The target was an RNA-binding S4 domain-containing protein from the Terrabacteria group.

Target sequence: MRVDKYLQISQLVRRRVMAQRLCDAGRIQINERRAKPAAPVAVGDVLDVNLGERRLRVRVLHLPASPREAARTAPFEILDQERTGRWP

Starting minibinder sequence: MSKEEELFELYRLLKEAGKKEFDAEEFRRIKNRALKLAKELGEEDFAGVNLRYIELLFKYGREKYSEEEYRKRVNATLDFFFGRLYDAINE

Folding the sequences together gives this model.
């Protein structure tokens, strides 16, 4: 599965176009390597996701085929989270 | 109750639930309230994915992780979840 699709279907990124933009901007890494939008994702991979105000490090648990499947499974686990904005 | 007040109450409830032995009925009630709020915010799919992960983390996390690592993962997960919903309220 392409990383841009995985990011959207897992709800780490709301829209696939934004996931593509993040990849093109060097804000997405797979196993500490910069990922192109089409880069393949496998179970066990570690993603670094830079959303601007939030930076996430996640491990891929499942590759859901649909948004509904993603909502029934746990597609990732969060390993680490950093924020620059304020949430109480 | 305002959306922001409901969000903070849900955050408090999930923080406390993560410190206790997993209670499926308590979690279901909290989840249903969180999904209702998320639906009102246009975040239902996001909430569905993350509440499922939170459930598995609360149910099995202490079997997998040390207490310290468990607490770190719970805090990171809840902060991501509620941070996004907070942003949606103030959008």
């Amino acid at each position: 599965m392409r990383v841009d699709k995985y990011l959207q279907i897992s709800q780490l990124v709301r829209r696939r176009v934004m996931a593509q933009r993040l990849c093109d901007a060097g804000r997405i890494q797979i196993n500490e390597r910069r990922a192109k939008p089409a880069a393949p994702v496998a179970v066990g991979d570690v993603l670094d996701v830079n959303l601007g105000e939030r930076r996430l490090r996640v491990r891929v648990l499942h590759l859901p085929a649909s948004p509904r499947e993603a909502a029934r499974t746990a597609p990732f686990e969060i390993l680490d989270q950093e924020r620059t904005g304020r949430w109480p | 109750m305002s959306k922001e007040e409901e969000l903070f109450e849900l955050y408090r409830l999930l923080k406390e639930a993560g410190k206790k032995e997993f209670d499926a009925e308590e979690f279901r009630r909290i989840k249903n309230r969180a999904l209702k709020l998320a639906k009102e915010l246009g975040e239902e799919d996001f909430a569905g994915v993350n509440l499922r992960y939170i459930e598995l983390l609360f149910k099995y996390g202490r079997e997998k992780y040390s207490e310290e690592e468990y607490r770190k993962r719970v805090n990171a997960t809840l902060d991501f979840f509620f941070g996004r919903l907070y942003d949606a309220i103030n959008e």

Every structure and binding effect described here was computed rather than measured.

## Variant 1

Asp79→Glu + Phe82→Ile in the binder was predicted to strengthen binding, and this variant became the running best. Both positions lay on helix 4. Asp79 had only grazed target Gln81, whereas glutamate, one methylene longer, formed a hydrogen bond with it. Ile82 rested against target Trp87 as phenylalanine had, although binder Leu7 lost contact with that ring. The extra reach plausibly helped, but neither replacement was tested alone.

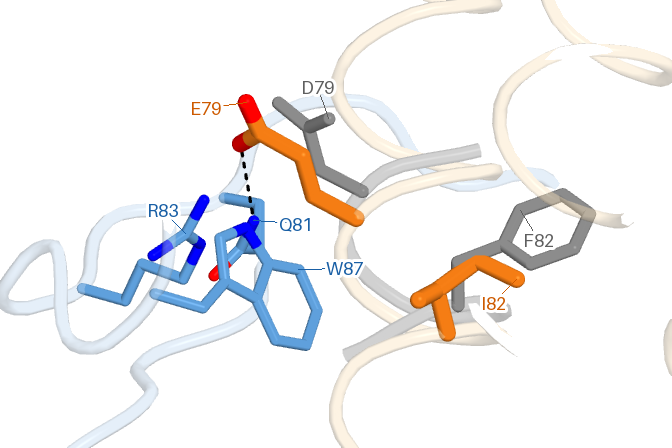
Asp79→Glu + Phe82→Ile near target Gln81, Arg83 and Trp87, with old side chains gray, new ones orange and target residues blue. Dashes in these pictures mark polar contacts in a single prediction; some don't hold up in repeat predictions, and the text doesn't count them.

## Variant 2

Glu79→Asn + Glu91→Lys was predicted to weaken binding. The shorter Asn79 gave up the hydrogen bond to target Gln81, a likely cost. Binder position 91, at the chain's end, made no lasting contact with either charge.

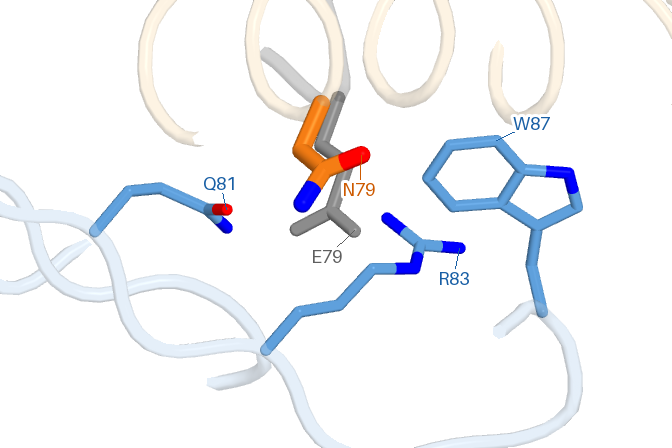
Glu79→Asn beside target Gln81, Arg83 and Trp87.

## Variant 3

With Leu56→Trp + Arg84→Asn, predicted binding weakened greatly. Arg84, on binder helix 4, had hydrogen-bonded to the backbone of target Gln11, while asparagine merely brushed target Arg54. On helix 3, Trp56 found no stable contact despite its size. Losing the backbone bond may have outweighed any relief from removing a positive charge near target Arg14.

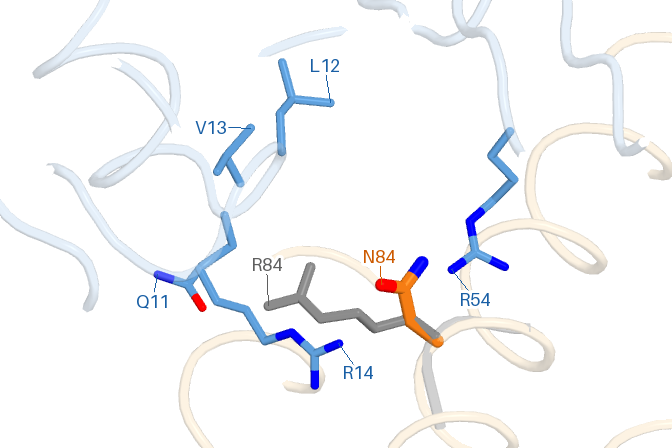
Arg84→Asn with target Gln11, Arg14 and Arg54.

## Variant 4

Phe46→Asp + Glu91→Gln was predicted to weaken binding severely. Phe46, on binder helix 3, had lain against target Gln11 and made a backbone hydrogen bond with it. The variant could not be placed reliably on the target, so its contacts were unknown. A carboxylate might have been costly to desolvate where the ring had sat, but that remained a guess.

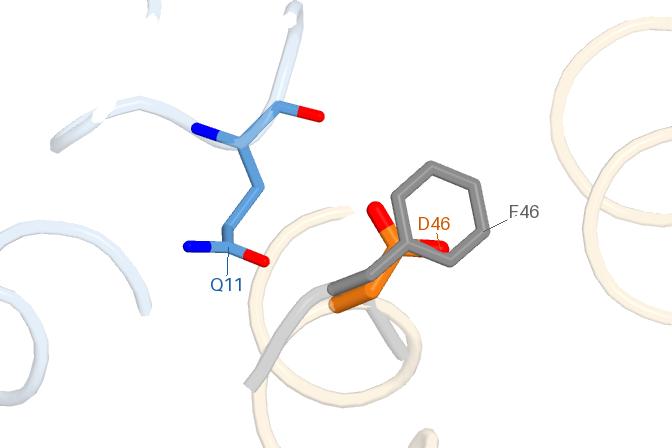
Phe46→Asp next to target Gln11.

## Variant 5

Phe46→Leu + Leu56→Lys left predicted binding essentially unchanged, and variant 1 remained the running best. Leu46 still leaned on target Gln11, without the backbone hydrogen bond, and Lys56 only skimmed target Thr73 and Ala74. Elsewhere, binder Arg84 gained a hydrogen bond to the backbone of target Leu12, while binder Val49 lost touch with Gln11. An aromatic ring at position 46 therefore seemed dispensable in this setting.

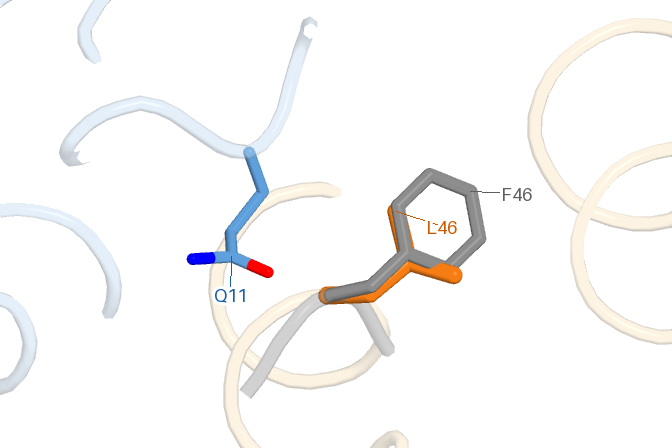
Phe46→Leu next to target Gln11.

## Variant 6

The helix 4 pair Ala76→Gly + Phe80→His was predicted to weaken binding. Binder Phe80 had covered a hydrophobic patch formed by target Leu12, Leu56 and Ile78, and the smaller, more polar histidine no longer reached Leu12. Gly76 lost alanine's contact with target Asp80. Poorer coverage of the patch and glycine's tendency to destabilize helices were both reasonable explanations.

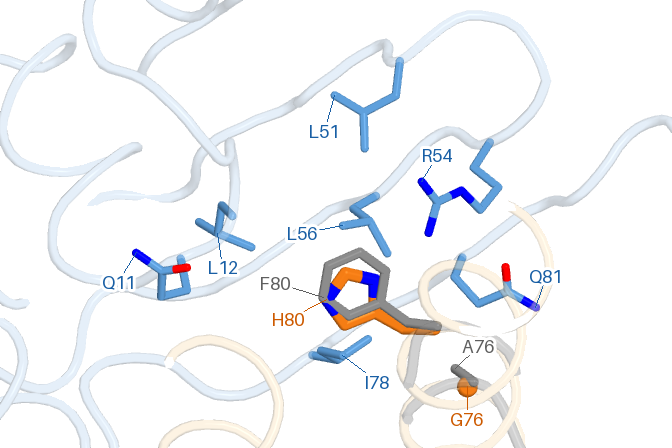
Ala76→Gly + Phe80→His among target Leu12, Leu56, Ile78 and Gln81.

## Variant 7

Modelled binding weakened sharply with Ala76→Leu + Asp87→Tyr. Leu76 extended its contacts from target Asp80 to Ile78 and Gln81, including a backbone hydrogen bond with the latter. Farther along helix 4, binder Asp87 had formed a salt bridge with target Arg54, which tyrosine exchanged for contact with target Trp87. The added packing may have been poor compensation for that charge pair, though the bulkier residue at 76 could also have hurt.

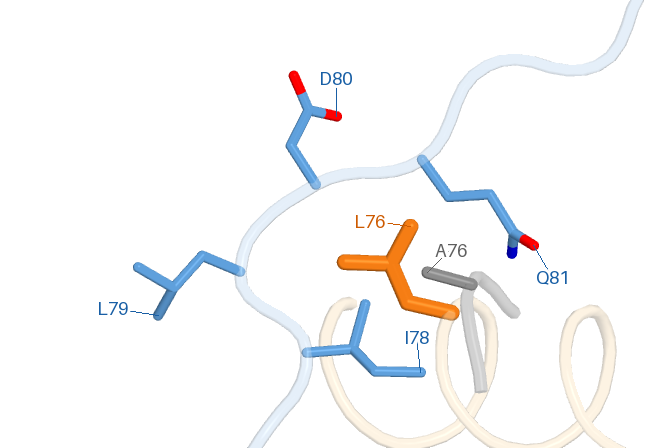
Ala76→Leu alongside target Ile78, Leu79, Asp80 and Gln81.

## Variant 8

Phe80→Met + Asp87→Gln was predicted to weaken binding by a wide margin. No dependable arrangement of the complex emerged. The replacements removed both the ring over target Leu12, Leu56 and Ile78 and the charge paired with target Arg54, so either loss could have been responsible.

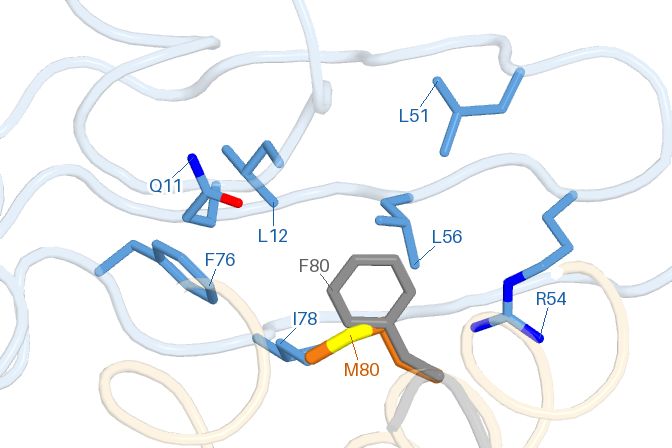
Phe80→Met with target Leu12, Arg54, Leu56 and Ile78.

## Variant 9

For Phe46→Leu + Ile82→Tyr, the prediction was much weaker binding. Leu46 stayed against target Gln11 and Tyr82 against target Trp87, but binder Phe8 lost its contact with that tryptophan. Because Leu46 had been tolerated in variant 5, albeit with a different partner, suspicion fell mainly on Tyr82. Its larger, hydroxyl-bearing side chain may have disturbed the way helices 1 and 4 met Trp87.

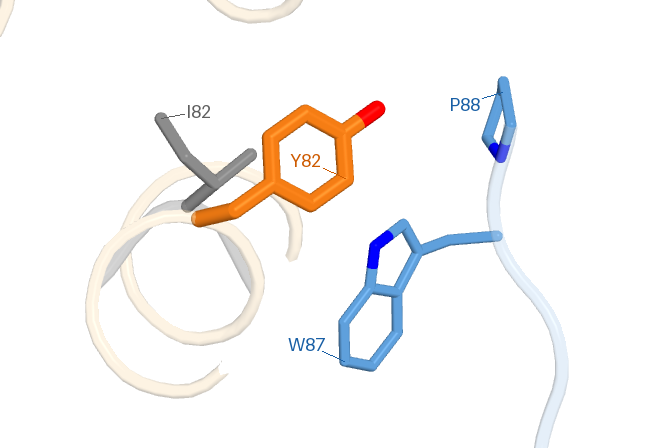
Ile82→Tyr beside target Trp87 and Pro88.

## Variant 10

Combining Phe46→Asn + Glu79→Asp was predicted to weaken binding. Asn46 preserved both the packing and the backbone hydrogen bond with target Gln11, whereas Asp79 lost the hydrogen bond to target Gln81. Together with variants 1 and 2, this suggested that length mattered at binder position 79, although a cost from the more polar Asn46 could not be excluded.

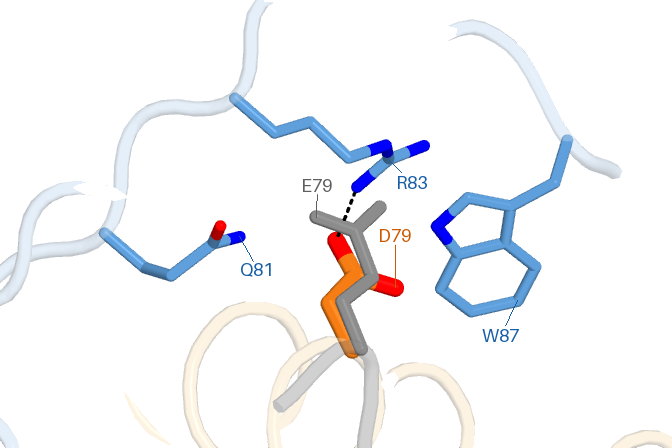
Glu79→Asp near target Gln81, Arg83 and Trp87.

## Variant 11

The helix 3 pair Asp45→Tyr + Arg52→Ser was predicted to strengthen binding, and both replacements entered the running best. Asp45 had touched only target Gln11, while tyrosine also reached Pro67, Arg68 and Ala71 on a target helix. Ser52 traded arginine's hydrogen bond to the backbone of target Arg72 for bonds to the backbones of Ala71 and Thr73. Binder Val49 lost contact with Ala71. The broad ring, the close polar contacts or both may have improved the fit along this stretch.

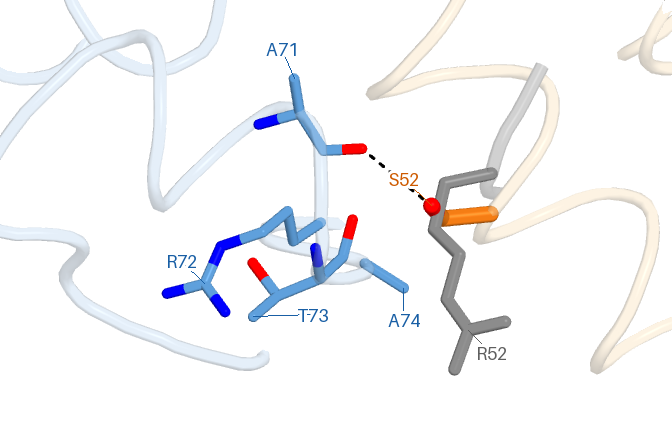
Arg52→Ser with target Ala71, Arg72, Thr73 and Ala74.

## Variant 12

Against the new running best, Glu43→Ser + Arg84→Leu was predicted to weaken binding greatly. Ser43, on binder helix 3, could not keep glutamate's salt bridge with target Arg14. Leu84 settled against target Arg54, but had no side-chain donor for the backbone of target Gln11. As in variant 3, a large decline accompanied the loss of that bond, though here the missing salt bridge was an equally plausible cause.

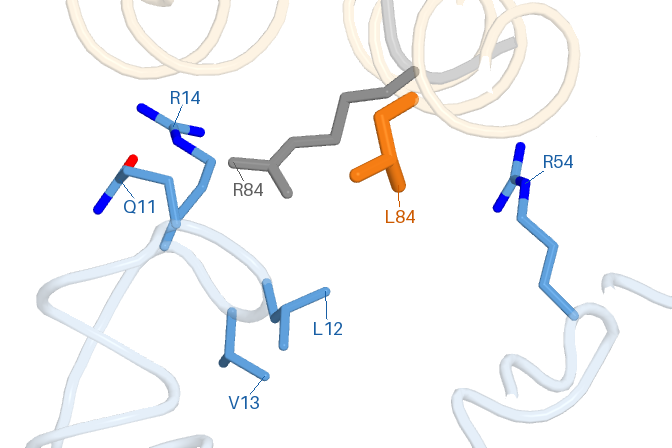
Arg84→Leu among target Gln11, Arg14 and Arg54.

## Variant 13

Predicted binding became far weaker with Phe46→Lys + Val49→Ser. Val49, on binder helix 3, had nestled among target Gln11, Ala70, Pro75 and Phe76. Serine instead hydrogen-bonded to the target backbone at Ala70, Ala71 and Thr73. Lys46 still touched Gln11, but binder Glu43 lost its salt bridge and binder Tyr45 came away from target Gln11 and Pro67. The new hydrogen bonds apparently could not offset the disrupted contacts along the helix.

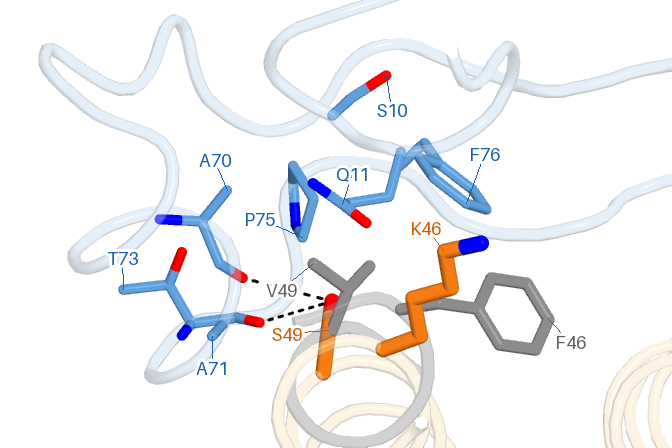
Phe46→Lys + Val49→Ser near target Gln11, Ala70, Ala71, Thr73 and Pro75.

## Variant 14

Gly48→Asn + Leu56→Ala was predicted to weaken binding dramatically. Neither helix 3 position had more than a glancing contact before or after, so the direct contacts did not explain the result. An indirect shift was possible, since binder Tyr45 left target Arg68 for Ile9, and binder Val49 separated from target Gln11 and Phe76.

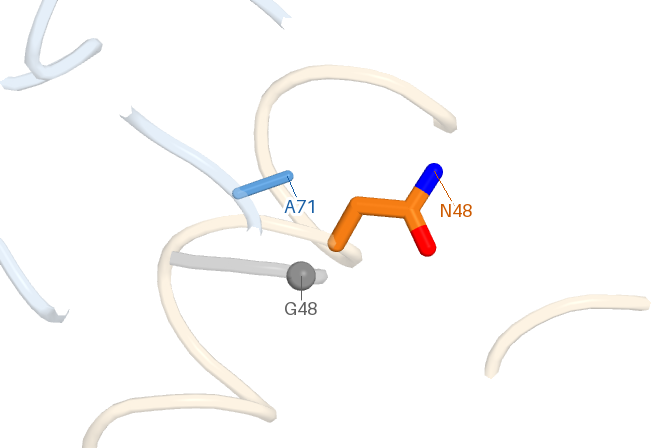
Gly48→Asn beside target Ala71.

## Variant 15

With Asn50→Gln + Ser52→Arg, predicted binding strengthened, giving a new running best. Asn50, on binder helix 3, had hardly reached target Phe76, but the longer glutamine lay against it. The restored Arg52 contacted target Ala71 and Arg72 and regained its bond to the Arg72 backbone. Binder Tyr45 also hydrogen-bonded to the backbone of target Ile9, while binder Val49 lost target Gln11 and Phe76.

Those last shifts had also appeared in variant 14, so they were poor guides to the outcome. The return to arginine also showed that Ser52 was not required to improve on variant 1.

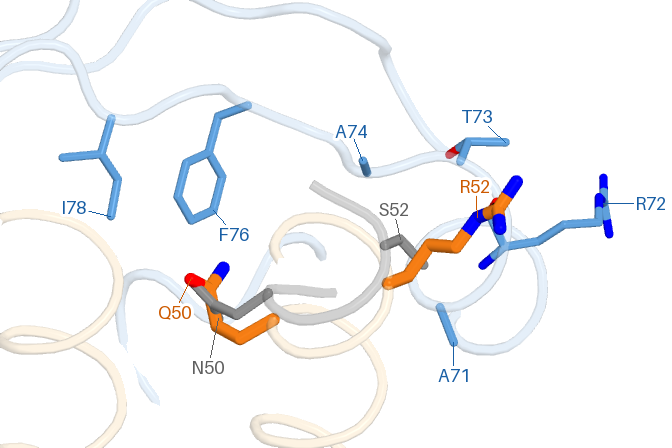
Asn50→Gln + Ser52→Arg with target Ala71, Arg72 and Phe76.

## Variant 16

Glu43→Pro + Phe80→Leu was predicted to weaken binding severely. The binder's placement was too uncertain to assign contacts. Proline removed the charge paired with target Arg14 and might have distorted helix 3, while leucine offered less surface to the patch around target Leu56 and Ile78. Every variant lacking binder Phe80 had fared worse, though each carried a second replacement.

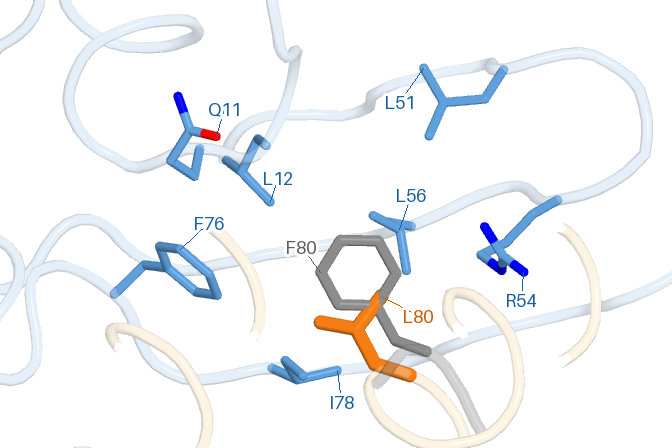
Phe80→Leu among target Leu12, Arg54, Leu56 and Ile78.

## Variant 17

Much weaker binding was predicted for Val49→Gln + Ala76→Tyr. Gln49 hydrogen-bonded to the backbone of target Ala70 but lost valine's contact with Pro75. Tyr76 spread along target Ile78, Leu79 and Asp80, with hydrogen bonds to Asp80 and Gln81. Meanwhile, binder Gln50, Arg52 and Thr77 lost contact with target Phe76, Ala71 and Ile78, respectively. The larger side chains may have gained their contacts at their neighbors' expense.

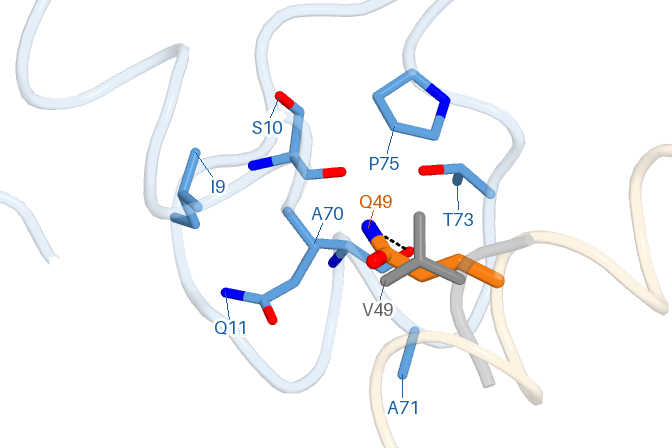
Val49→Gln near target Ala70, Ala71 and Pro75.

## Variant 18

Val49→Thr + Ala76→Asp was predicted to strengthen binding, and both replacements were kept. Threonine, branched like valine and similar in size, held on to target Ala70 and Pro75 and touched Gln11 in place of Ala71. That shape may have suited a site where serine and glutamine had both lost Pro75. Binder Tyr45 regained target Arg68 and Ala71, although it and binder Arg52 lost their hydrogen bonds to the target backbone.

Asp76 stayed against target Gln81 but brought a negative charge close to target Asp80, so its contacts offered no clear reason for the gain.

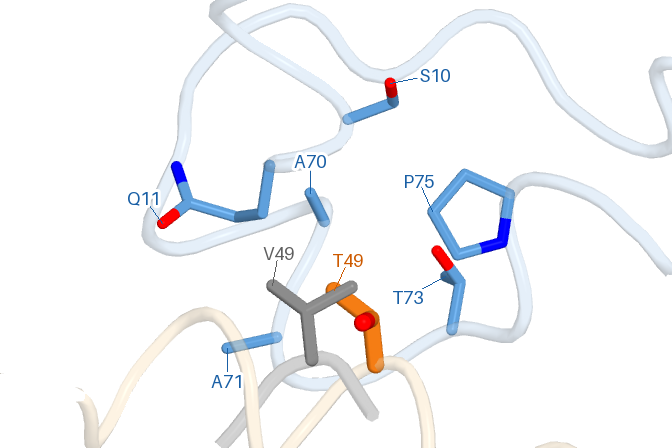
Val49→Thr with target Gln11, Ala70, Ala71 and Pro75.

## The overall best

Variant 18 was the best design, with a confidently modelled interface and far stronger predicted binding than the start. It carried Asp45→Tyr + Val49→Thr + Asn50→Gln + Ala76→Asp + Asp79→Glu + Phe82→Ile.

Final sequence: MSKEEELFELYRLLKEAGKKEFDAEEFRRIKNRALKLAKELGEEYFAGTQLRYIELLFKYGREKYSEEEYRKRVNDTLEFFIGRLYDAINE

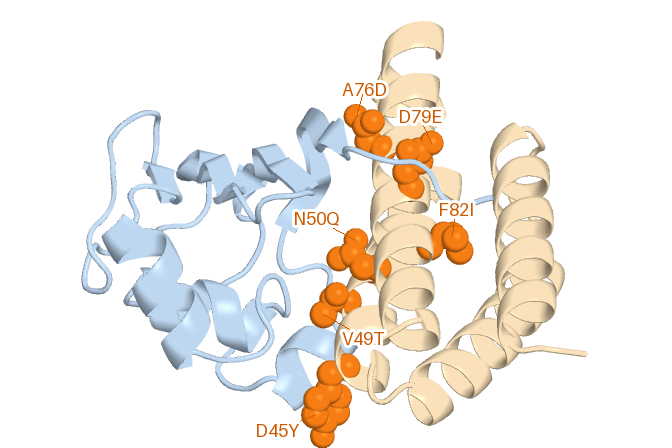
The whole final complex, with the target pale blue, the binder pale orange and side chains that differ from the start as orange spheres.

## What this target wanted

Because replacements came in pairs, preferences at single positions remained inferences. On binder helix 4, the predictions favored phenylalanine at 80 over the hydrophobic surface around target Leu56 and Ile78. Around it they favored polar side chains with suitable reach and charge: Glu79 for target Gln81, Arg84 for the backbone of target Gln11, and Asp87 for target Arg54 and Arg83. Binder Ile82, together with Phe8, Tyr11 and Tyr86, provided a hydrophobic seat for target Trp87.

On helix 3, the favored pattern was an acid at 43 facing target Arg14, tyrosine at 45 against the helix around target Pro67, and phenylalanine or perhaps leucine at 46 beside target Gln11. A compact, branched residue at 49 suited target Ala70 and Pro75, and glutamine at 50 reached target Phe76. Untested positions also contributed contacts in the final model, with binder Tyr53, Tyr65 and Arg73 bonding to target Glu77, and binder Lys72 pairing with target Asp80.

The predictions argued against shortening binder residue 79, replacing Phe80 or Arg84, removing the acids at 43 and 87, charging position 46, or putting bulky residues at 76 or tyrosine at 82. Extra hydrogen bonds or packing were not enough on their own, and the predictions tended to favor them when the hydrophobic contacts at the center and the flanking salt bridges survived.